# Swaps in an antibody Fv against fluoroacetyl-CoA thioesterase

The target was a bacterial fluoroacetyl-CoA thioesterase. Its site combined arginine-rich helical surface, a strand and neighbouring proline-rich loops.

Target sequence: MVDFARYIPPDASAETQRRVSKAMSVNPPRRPGGEVLSTPALVLVMERTCVRACQRYLPPGFTTVGYHLDVRHLAPLRMGEVVRVRARLEALEGNKLTFQVEAFGPNGQKIGEGIHRRAIIPIKG

Starting Fv: VH: QVQLVESGPGRVKPSQTLSLTCTVSGDSISKSTAQWNWIRQPAGKELEWIGRIFHKDATNYNPSLKSRVTISVDRSKNEFSLTLNSVTAADTAVYFCGRVQGFPFLEYWGQGTLVTVSS VL: AIQMTQSPSTLSASVGDRVTITCRASQDIDEELAWYQQKPGKAPKLLIYDDFIRASGVPTRFSGSGSGTEFTLTISSLQPDDFASYYCQQDFQEPTFGRGTKVEIK

In silico complex, binder last:
């Protein structure tokens, strides 16, 4: 088995910023200007930020797949505003990565937080 | 403030080995999350990423160059180095070293050093 | 490897012009794209990262946009200091760069 700890530093981390687009939004009030960041879109940015935190360290011929998300969506963020997501590697056990993730709005308000787990796997072909 | 300075010979003969060193100041080469990169630019051509070295001497190399490239670290001197074997005229370029930290982009670059491959 | 197709290769413009440079990736790169400015004899300078975020000290006349495979750098009102070459770079996989766009005085 490849020793992934030789590649991935224990303090691996990443940050992503994204402007909330219409495609990332839901409009629960169903009125103009009611668009806010959806929970699935928040989770997607969180997942992508975890990928960024580890992908650049992977040995050739490897990738990761996500298999666990435990996320709380704590506050709304309006369309046009920027979500800032931080991911931090909390554990690497064999081929399994555990990340802590947090999301913030433009004023530093916490928008969400949680845990994401990924497995390192070989690329076939 | 982080500074990177390339050093090495400006001329290498064909079929020989190109060797360059990047001296790092204002930061530690041993920082676990940093990736230390080599990039080159032939005259009038695009930038080409050569490779990087990081945490516990792990390396990634450009697939087109990997058979000829070695990148290494001298932690006691706070330096990292490039070795490119079997050079040809096509390897004539300005060579840059650079750091990636936290974000996947090259915020810090050396000034570059021209290496000419000729007889 | 991910190919970055940059256009135009050369652009002639005057001070005050709005300039747009395009970069197309051969696959979806999830907005992991940077723009660099390079003047003759100098190292590239990071302008924009993650598609739209200006690096520290970069004037607001520089902006980036795009998603997926197609990205643009815009200079809203060209200044004398902006005559240079511009490169895009993806870091979704092994870093690759566009061939560059030289912005010249008309």

Every binding verdict, like every structure, came from computation rather than measurement. Binder residues carry HC (heavy chain) or LC (light chain), and unprefixed residues belong to the target. Numbering is sequential along each chain.

## HC valine 100 to isoleucine, LC phenylalanine 92 to valine

HC Val100 grazed Arg56, while LC Phe92 had no lasting contact. Against the target, this mutant was predicted to perform better than the start, and it became the running best. HC Ile100 packed against Arg56, and LC Val92 brushed Gln55. Isoleucine's extra carbon may have improved the fit, though neither swap was tested alone.

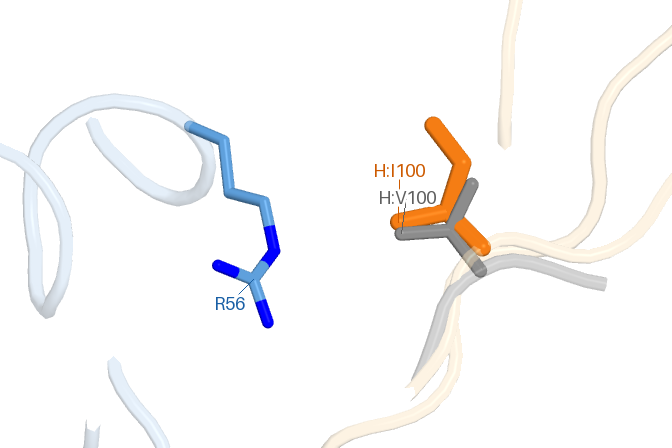
HC valine 100 to isoleucine beside Arg56, with the old side chain gray, the new one orange and the target blue. Only one of the repeated predictions is pictured each time, with dashes for its possible hydrogen bonds; the text follows the consensus of the predictions, so the two can differ.

## HC alanine 58 to leucine, LC aspartate 50 to glycine

HC Ala58 rested on Tyr7, and LC Asp50 formed a salt bridge with Arg52. With both swaps in place, predicted binding fell sharply. HC Leu58 still met Tyr7, but LC Gly50 lost touch, and HC Gln35 lost its hydrogen bonds to Arg56. Removing an acidic partner of Arg52 probably contributed.

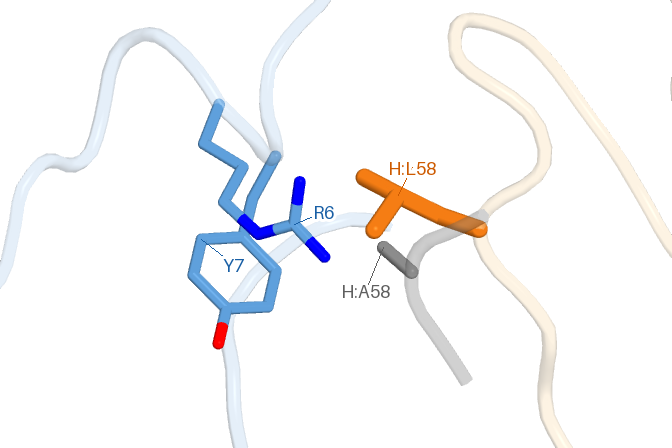
HC alanine 58 to leucine, with Arg6 and Tyr7.

## LC glutamate 32 to aspartate, LC aspartate 50 to arginine

LC Glu32 skimmed Arg18 and Arg52, while LC Asp50 paired with Arg52. The mutant was flagged for a large predicted affinity loss. It could not be placed reliably on the target, leaving its contacts unknown. Repulsion between the new arginine and the target's Arg52 was one plausible cause.

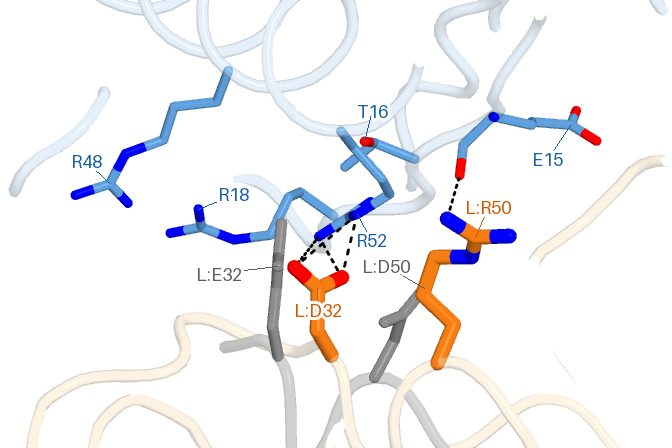
LC aspartate 50 to arginine and glutamate 32 to aspartate, with Arg18, Arg48 and Arg52.

## HC serine 32 to glutamate, HC phenylalanine 54 to tyrosine

HC Ser32 hydrogen-bonded to Asp11, and HC Phe54 lay against Tyr7 and Tyr57. On this prediction, the swaps made binding much weaker. HC Glu32 packed on Pro10 close to Asp11, probably trading a hydrogen bond for charge repulsion. HC Tyr54 kept Tyr57 and bonded to the Arg56 backbone, but left Tyr7.

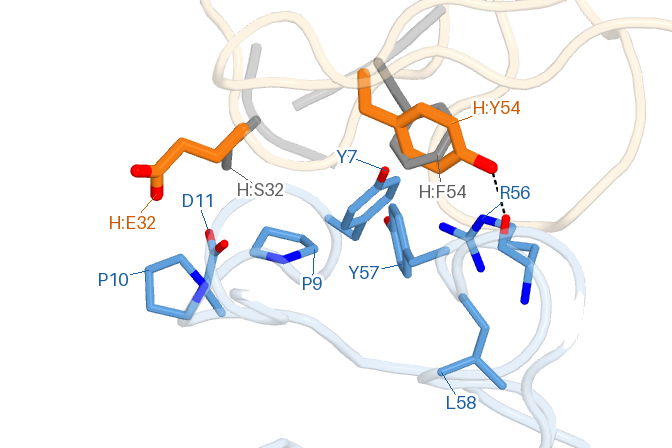
HC serine 32 to glutamate and phenylalanine 54 to tyrosine, with Tyr7, Asp11 and Tyr57.

## HC alanine 58 to glycine, HC isoleucine 100 to glutamine, LC glutamate 32 to proline

HC Ala58 packed against Tyr7 and HC Ile100 against Arg56, while LC Glu32 grazed Arg18 and Arg52. The modelled mutant performed far worse than the running best. Both HC positions kept only faint contact, although LC Pro32 settled on Arg52. The looser HC packing may have outweighed any gains.

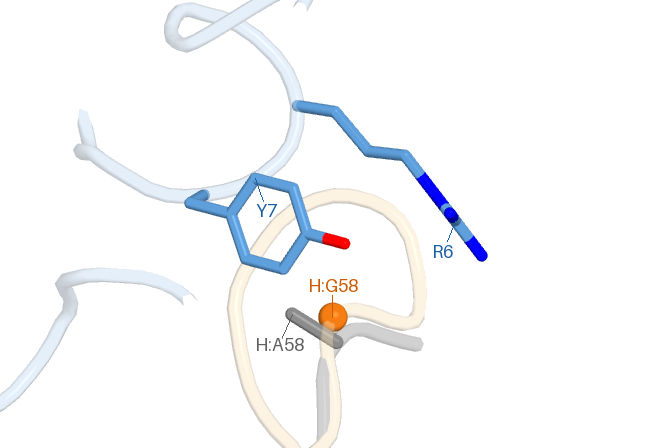
HC alanine 58 to glycine, with Arg6 and Tyr7.

## HC asparagine 60 to alanine, LC glutamate 31 to tyrosine

HC Asn60 lightly touched Arg56 and Leu58 through Pro60, and LC Glu31 formed a salt bridge with Arg18. With these swaps, computed binding fell. HC Ala60 packed on Pro60, and LC Tyr31 on Thr16 and Arg18. Packing alone may have been a poor substitute for a polar bond to Arg18.

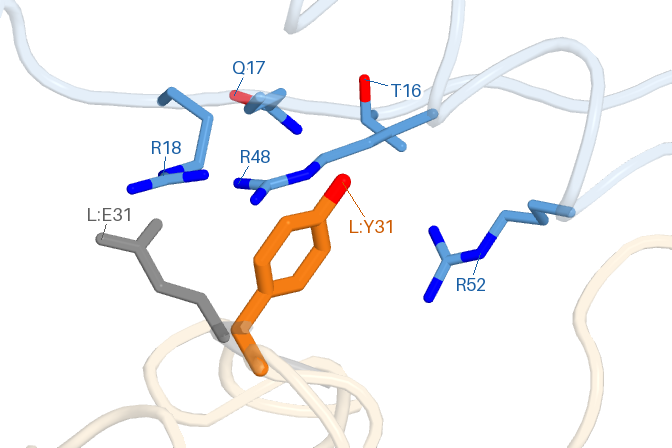
LC glutamate 31 to tyrosine, with Thr16 and Arg18.

## HC threonine 33 to isoleucine, LC glutamate 32 to phenylalanine

HC Thr33 sat against Pro9 and Asp11 with a backbone hydrogen bond to Tyr57, while LC Glu32 skimmed Arg18 and Arg52. The prediction flagged a large affinity loss. HC Ile33 kept the packing without the bond, LC Phe32 met Arg52, and HC Ser32 lost its bond to Asp11. Added bulk may have unsettled this HC loop.

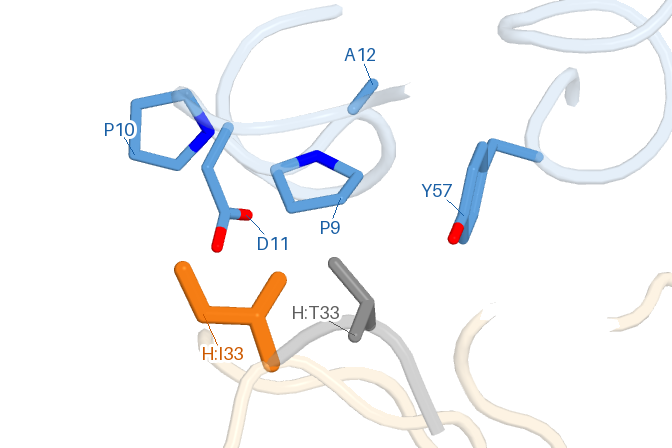
HC threonine 33 to isoleucine, with Pro9, Asp11 and Tyr57.

## HC phenylalanine 103 to lysine, LC glutamate 31 to glutamine, LC phenylalanine 52 to tyrosine

HC Phe103 had no stable contact, LC Glu31 paired with Arg18, and LC Phe52 lay on Gln17 and Arg18. On this prediction, the swaps made binding stronger, and all three were carried forward. LC Gln31 hydrogen-bonded to Arg18 and the Gln17 backbone, while HC Lys103 and LC Tyr52 touched the target only lightly. An amide both donates and accepts hydrogen bonds, which may have suited this strand, though its share was not isolated.

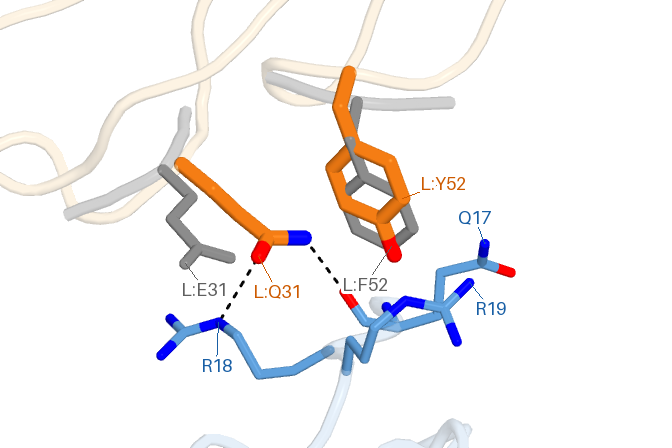
LC glutamate 31 to glutamine and phenylalanine 52 to tyrosine, with Gln17, Arg18 and Arg19.

## LC aspartate 30 to glutamate, LC tyrosine 52 to leucine

LC Asp30 formed salt bridges with Arg18 and Arg48, and LC Tyr52 brushed Gln17 through Arg19. This form was predicted to perform worse than the running best. LC Glu30 kept only Arg48, LC Leu52 lost contact, and LC Gln31 no longer bonded to Arg18. The shorter acid perhaps fitted better between the arginines.

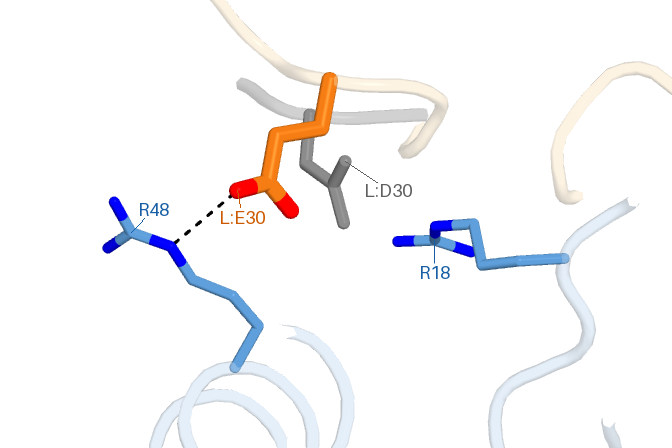
LC aspartate 30 to glutamate, with Arg18 and Arg48.

## HC serine 32 to histidine, HC glycine 102 to aspartate, LC glutamate 32 to alanine

HC Ser32 bonded to Asp11, HC Gly102 grazed Ser13, Arg52 and Arg56, and LC Glu32 by now formed a salt bridge with Arg52. With the swaps in place, expected binding dropped. HC His32 barely reached Asp11, HC Asp102 found no partner, and LC Ala32 merely packed on Arg52. The lost polar links were a likely cause.

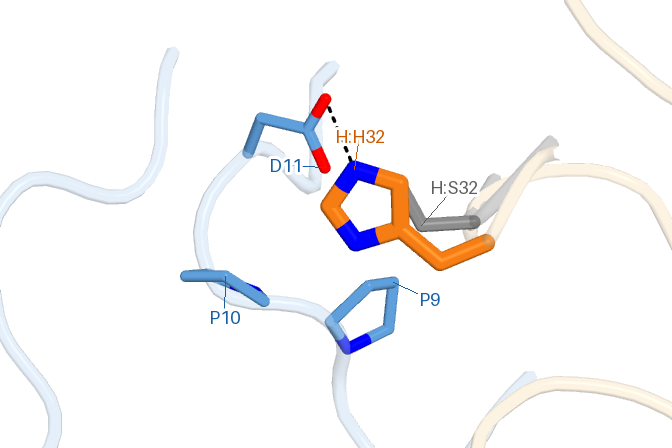
HC serine 32 to histidine, with Pro9, Pro10 and Asp11.

## HC proline 104 to isoleucine, LC tyrosine 52 to leucine

HC Pro104 rested on Arg52, and LC Tyr52 skimmed Gln17 through Arg19. The pair drew a flag for predicted affinity loss. HC Ile104 exchanged that packing for a backbone hydrogen bond to Arg56, LC Leu52 lost touch, and LC Asp51 gained bonds to Gln17 and Arg18. These mixed changes did not clearly explain the result.

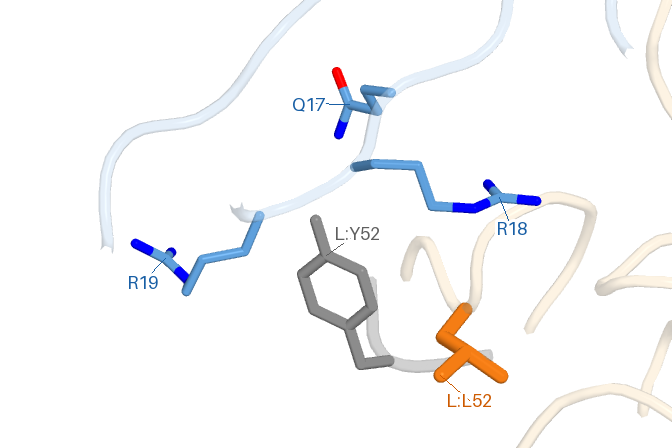
LC tyrosine 52 to leucine, with Gln17, Arg18 and Arg19.

## HC phenylalanine 54 to serine, HC proline 104 to glutamine

HC Phe54 packed against Tyr7 and Tyr57, and HC Pro104 against Arg52. As modelled, the swaps made binding weaker. The Fv shifted, with HC Ser54 hydrogen-bonding to the Arg6 backbone and HC Gln104 to Arg56. These bonds apparently failed to make up for the packing of the two rings.

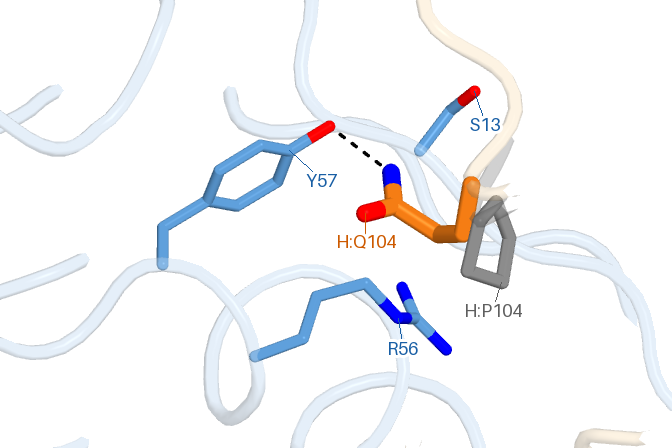
HC proline 104 to glutamine near Ser13, Arg56 and Tyr57, with the old binder overlaid on the new pose.

## HC glutamine 35 to leucine, HC histidine 55 to tyrosine

HC Gln35 hydrogen-bonded to Arg56 and packed on it and Tyr57. HC His55 bonded to the Ala5 backbone and covered Tyr7 through Pro9. Against the target, this mutant performed better in the prediction and became the running best. HC Leu35 kept the packing, HC Tyr55 spanned Arg6 through Pro10, and LC Asp91 gained a salt bridge and backbone hydrogen bond to Arg56. Broader aromatic contact and a new partner for Arg56 could both have helped.

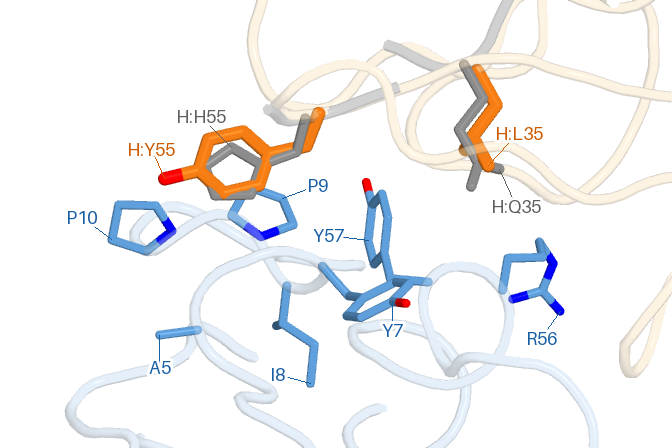
HC glutamine 35 to leucine and histidine 55 to tyrosine, with Tyr7 through Pro10, Arg56 and Tyr57.

## HC tyrosine 55 to valine, HC phenylalanine 105 to leucine

HC Tyr55 covered Arg6 through Pro10, whereas HC Phe105 only grazed Arg52. With both replaced, predicted binding fell steeply. HC Val55 reached just Pro9, HC Leu105 had no lasting contact, and HC Ser32 and HC Thr33 lost their hold on Asp11. Valine was probably too small to cover this stretch.

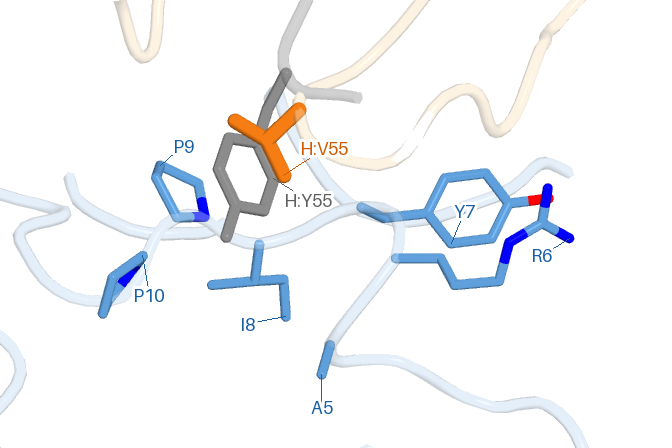
HC tyrosine 55 to valine, with Ala5 through Pro10.

## HC phenylalanine 54 to glycine, LC aspartate 30 to valine, LC tyrosine 52 to phenylalanine

HC Phe54 lay on Tyr57, LC Asp30 bridged Arg18 and Arg48, and LC Tyr52 now hydrogen-bonded to the Arg19 backbone. The mutant was flagged for a computed affinity loss. LC Val30 only packed on Arg48, while HC Gly54 and LC Phe52 lost contact. Each swap removed an interaction, so any could have contributed.

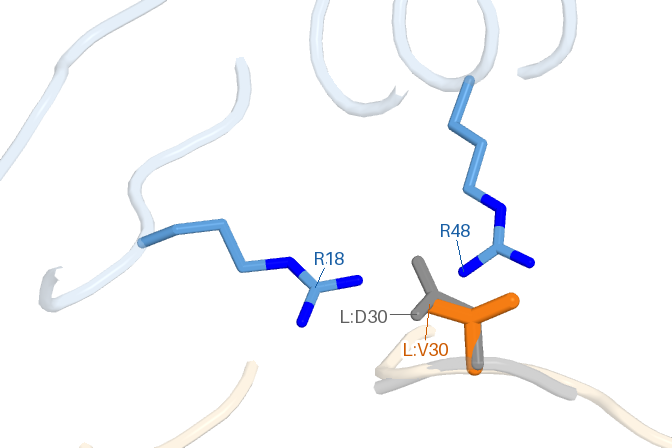
LC aspartate 30 to valine, with Arg18 and Arg48.

## HC arginine 52 to leucine, HC glycine 102 to serine, HC proline 104 to aspartate

HC Arg52 brushed Arg56, HC Gly102 grazed the target's Ala14 and Arg52, and HC Pro104 packed on both those target arginines. On this prediction, the swaps made binding far weaker. HC Leu52 and HC Ser102 lost touch. HC Asp104 formed salt bridges with both arginines, but LC Glu32 and LC Asp91 lost bonds to Arg56. The new acid may have competed with existing partners.

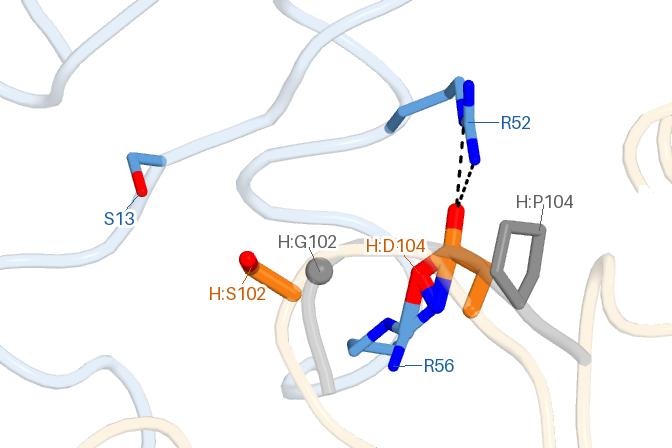
HC proline 104 to aspartate and glycine 102 to serine, with the target's Ser13, Arg52 and Arg56.

## HC threonine 33 to valine, LC aspartate 91 to phenylalanine

HC Thr33 contacted Pro9, Asp11 and Tyr57, and LC Asp91 paired with Arg56. The modelled form performed worse than the running best. HC Val33 preserved threonine's contacts, but LC Phe91 found no partner, and Arg56 also lost its links to HC Pro104 and LC Glu32. That suggested the LC swap was the costlier one.

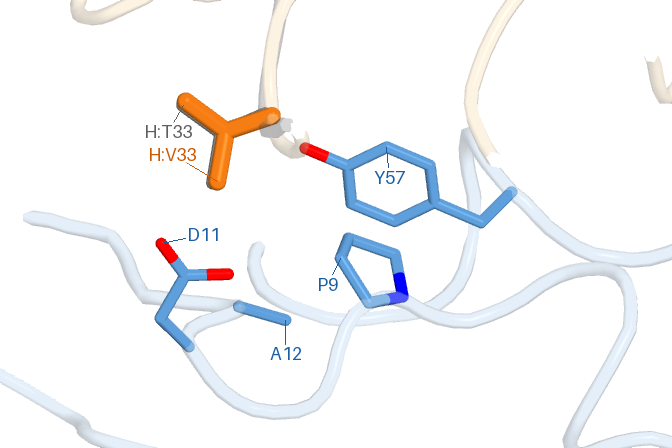
HC threonine 33 to valine, with Pro9, Asp11 and Tyr57.

## The best design and what the predictions favored

The best design carried HC Leu35, Tyr55, Ile100 and Lys103, together with LC Gln31, Tyr52 and Val92. It was predicted to bind far better than the start, with a confidently modelled interface.

Final Fv: VH: QVQLVESGPGRVKPSQTLSLTCTVSGDSISKSTALWNWIRQPAGKELEWIGRIFYKDATNYNPSLKSRVTISVDRSKNEFSLTLNSVTAADTAVYFCGRIQGKPFLEYWGQGTLVTVSS VL: AIQMTQSPSTLSASVGDRVTITCRASQDIDQELAWYQQKPGKAPKLLIYDDYIRASGVPTRFSGSGSGTEFTLTISSLQPDDFASYYCQQDVQEPTFGRGTKVEIK

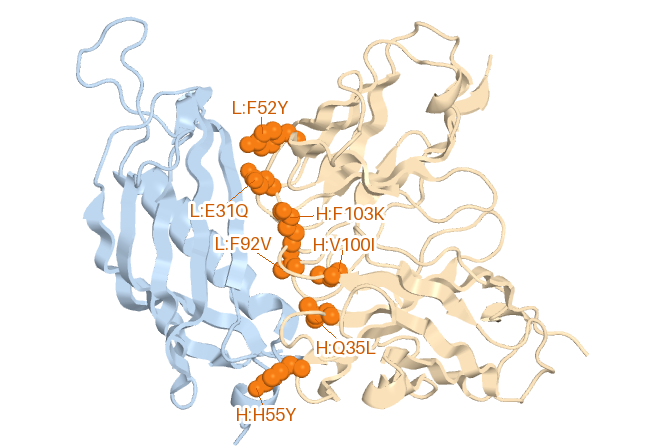
The final complex, with the target pale blue, the binder pale orange and changed side chains as orange spheres.

The predictions favored LC acids facing the target's arginines: LC Asp30 for Arg18 and Arg48, and LC Glu32, LC Asp50 and LC Asp91 around Arg52 and Arg56. Along the strand, they favored side chains able to hydrogen-bond to its backbone, namely LC Gln31 and LC Tyr52.

From the HC they mostly favored packing: aromatic HC Tyr55 over Arg6 through Pro10, HC Phe54 on Tyr57, and nonpolar HC Leu35 and HC Pro104 against Arg56. Compact residues suited the Asp11 loop, where HC Ser32 supplied a hydrogen bond and HC Thr33 packed.

Mutants fared worse in the predictions when they removed those LC acids, shrank the contacting HC aromatics, put an acid beside Asp11 or replaced HC Pro104, even where new bonds appeared. Because swaps always came in groups, these preferences for individual positions remained inferences.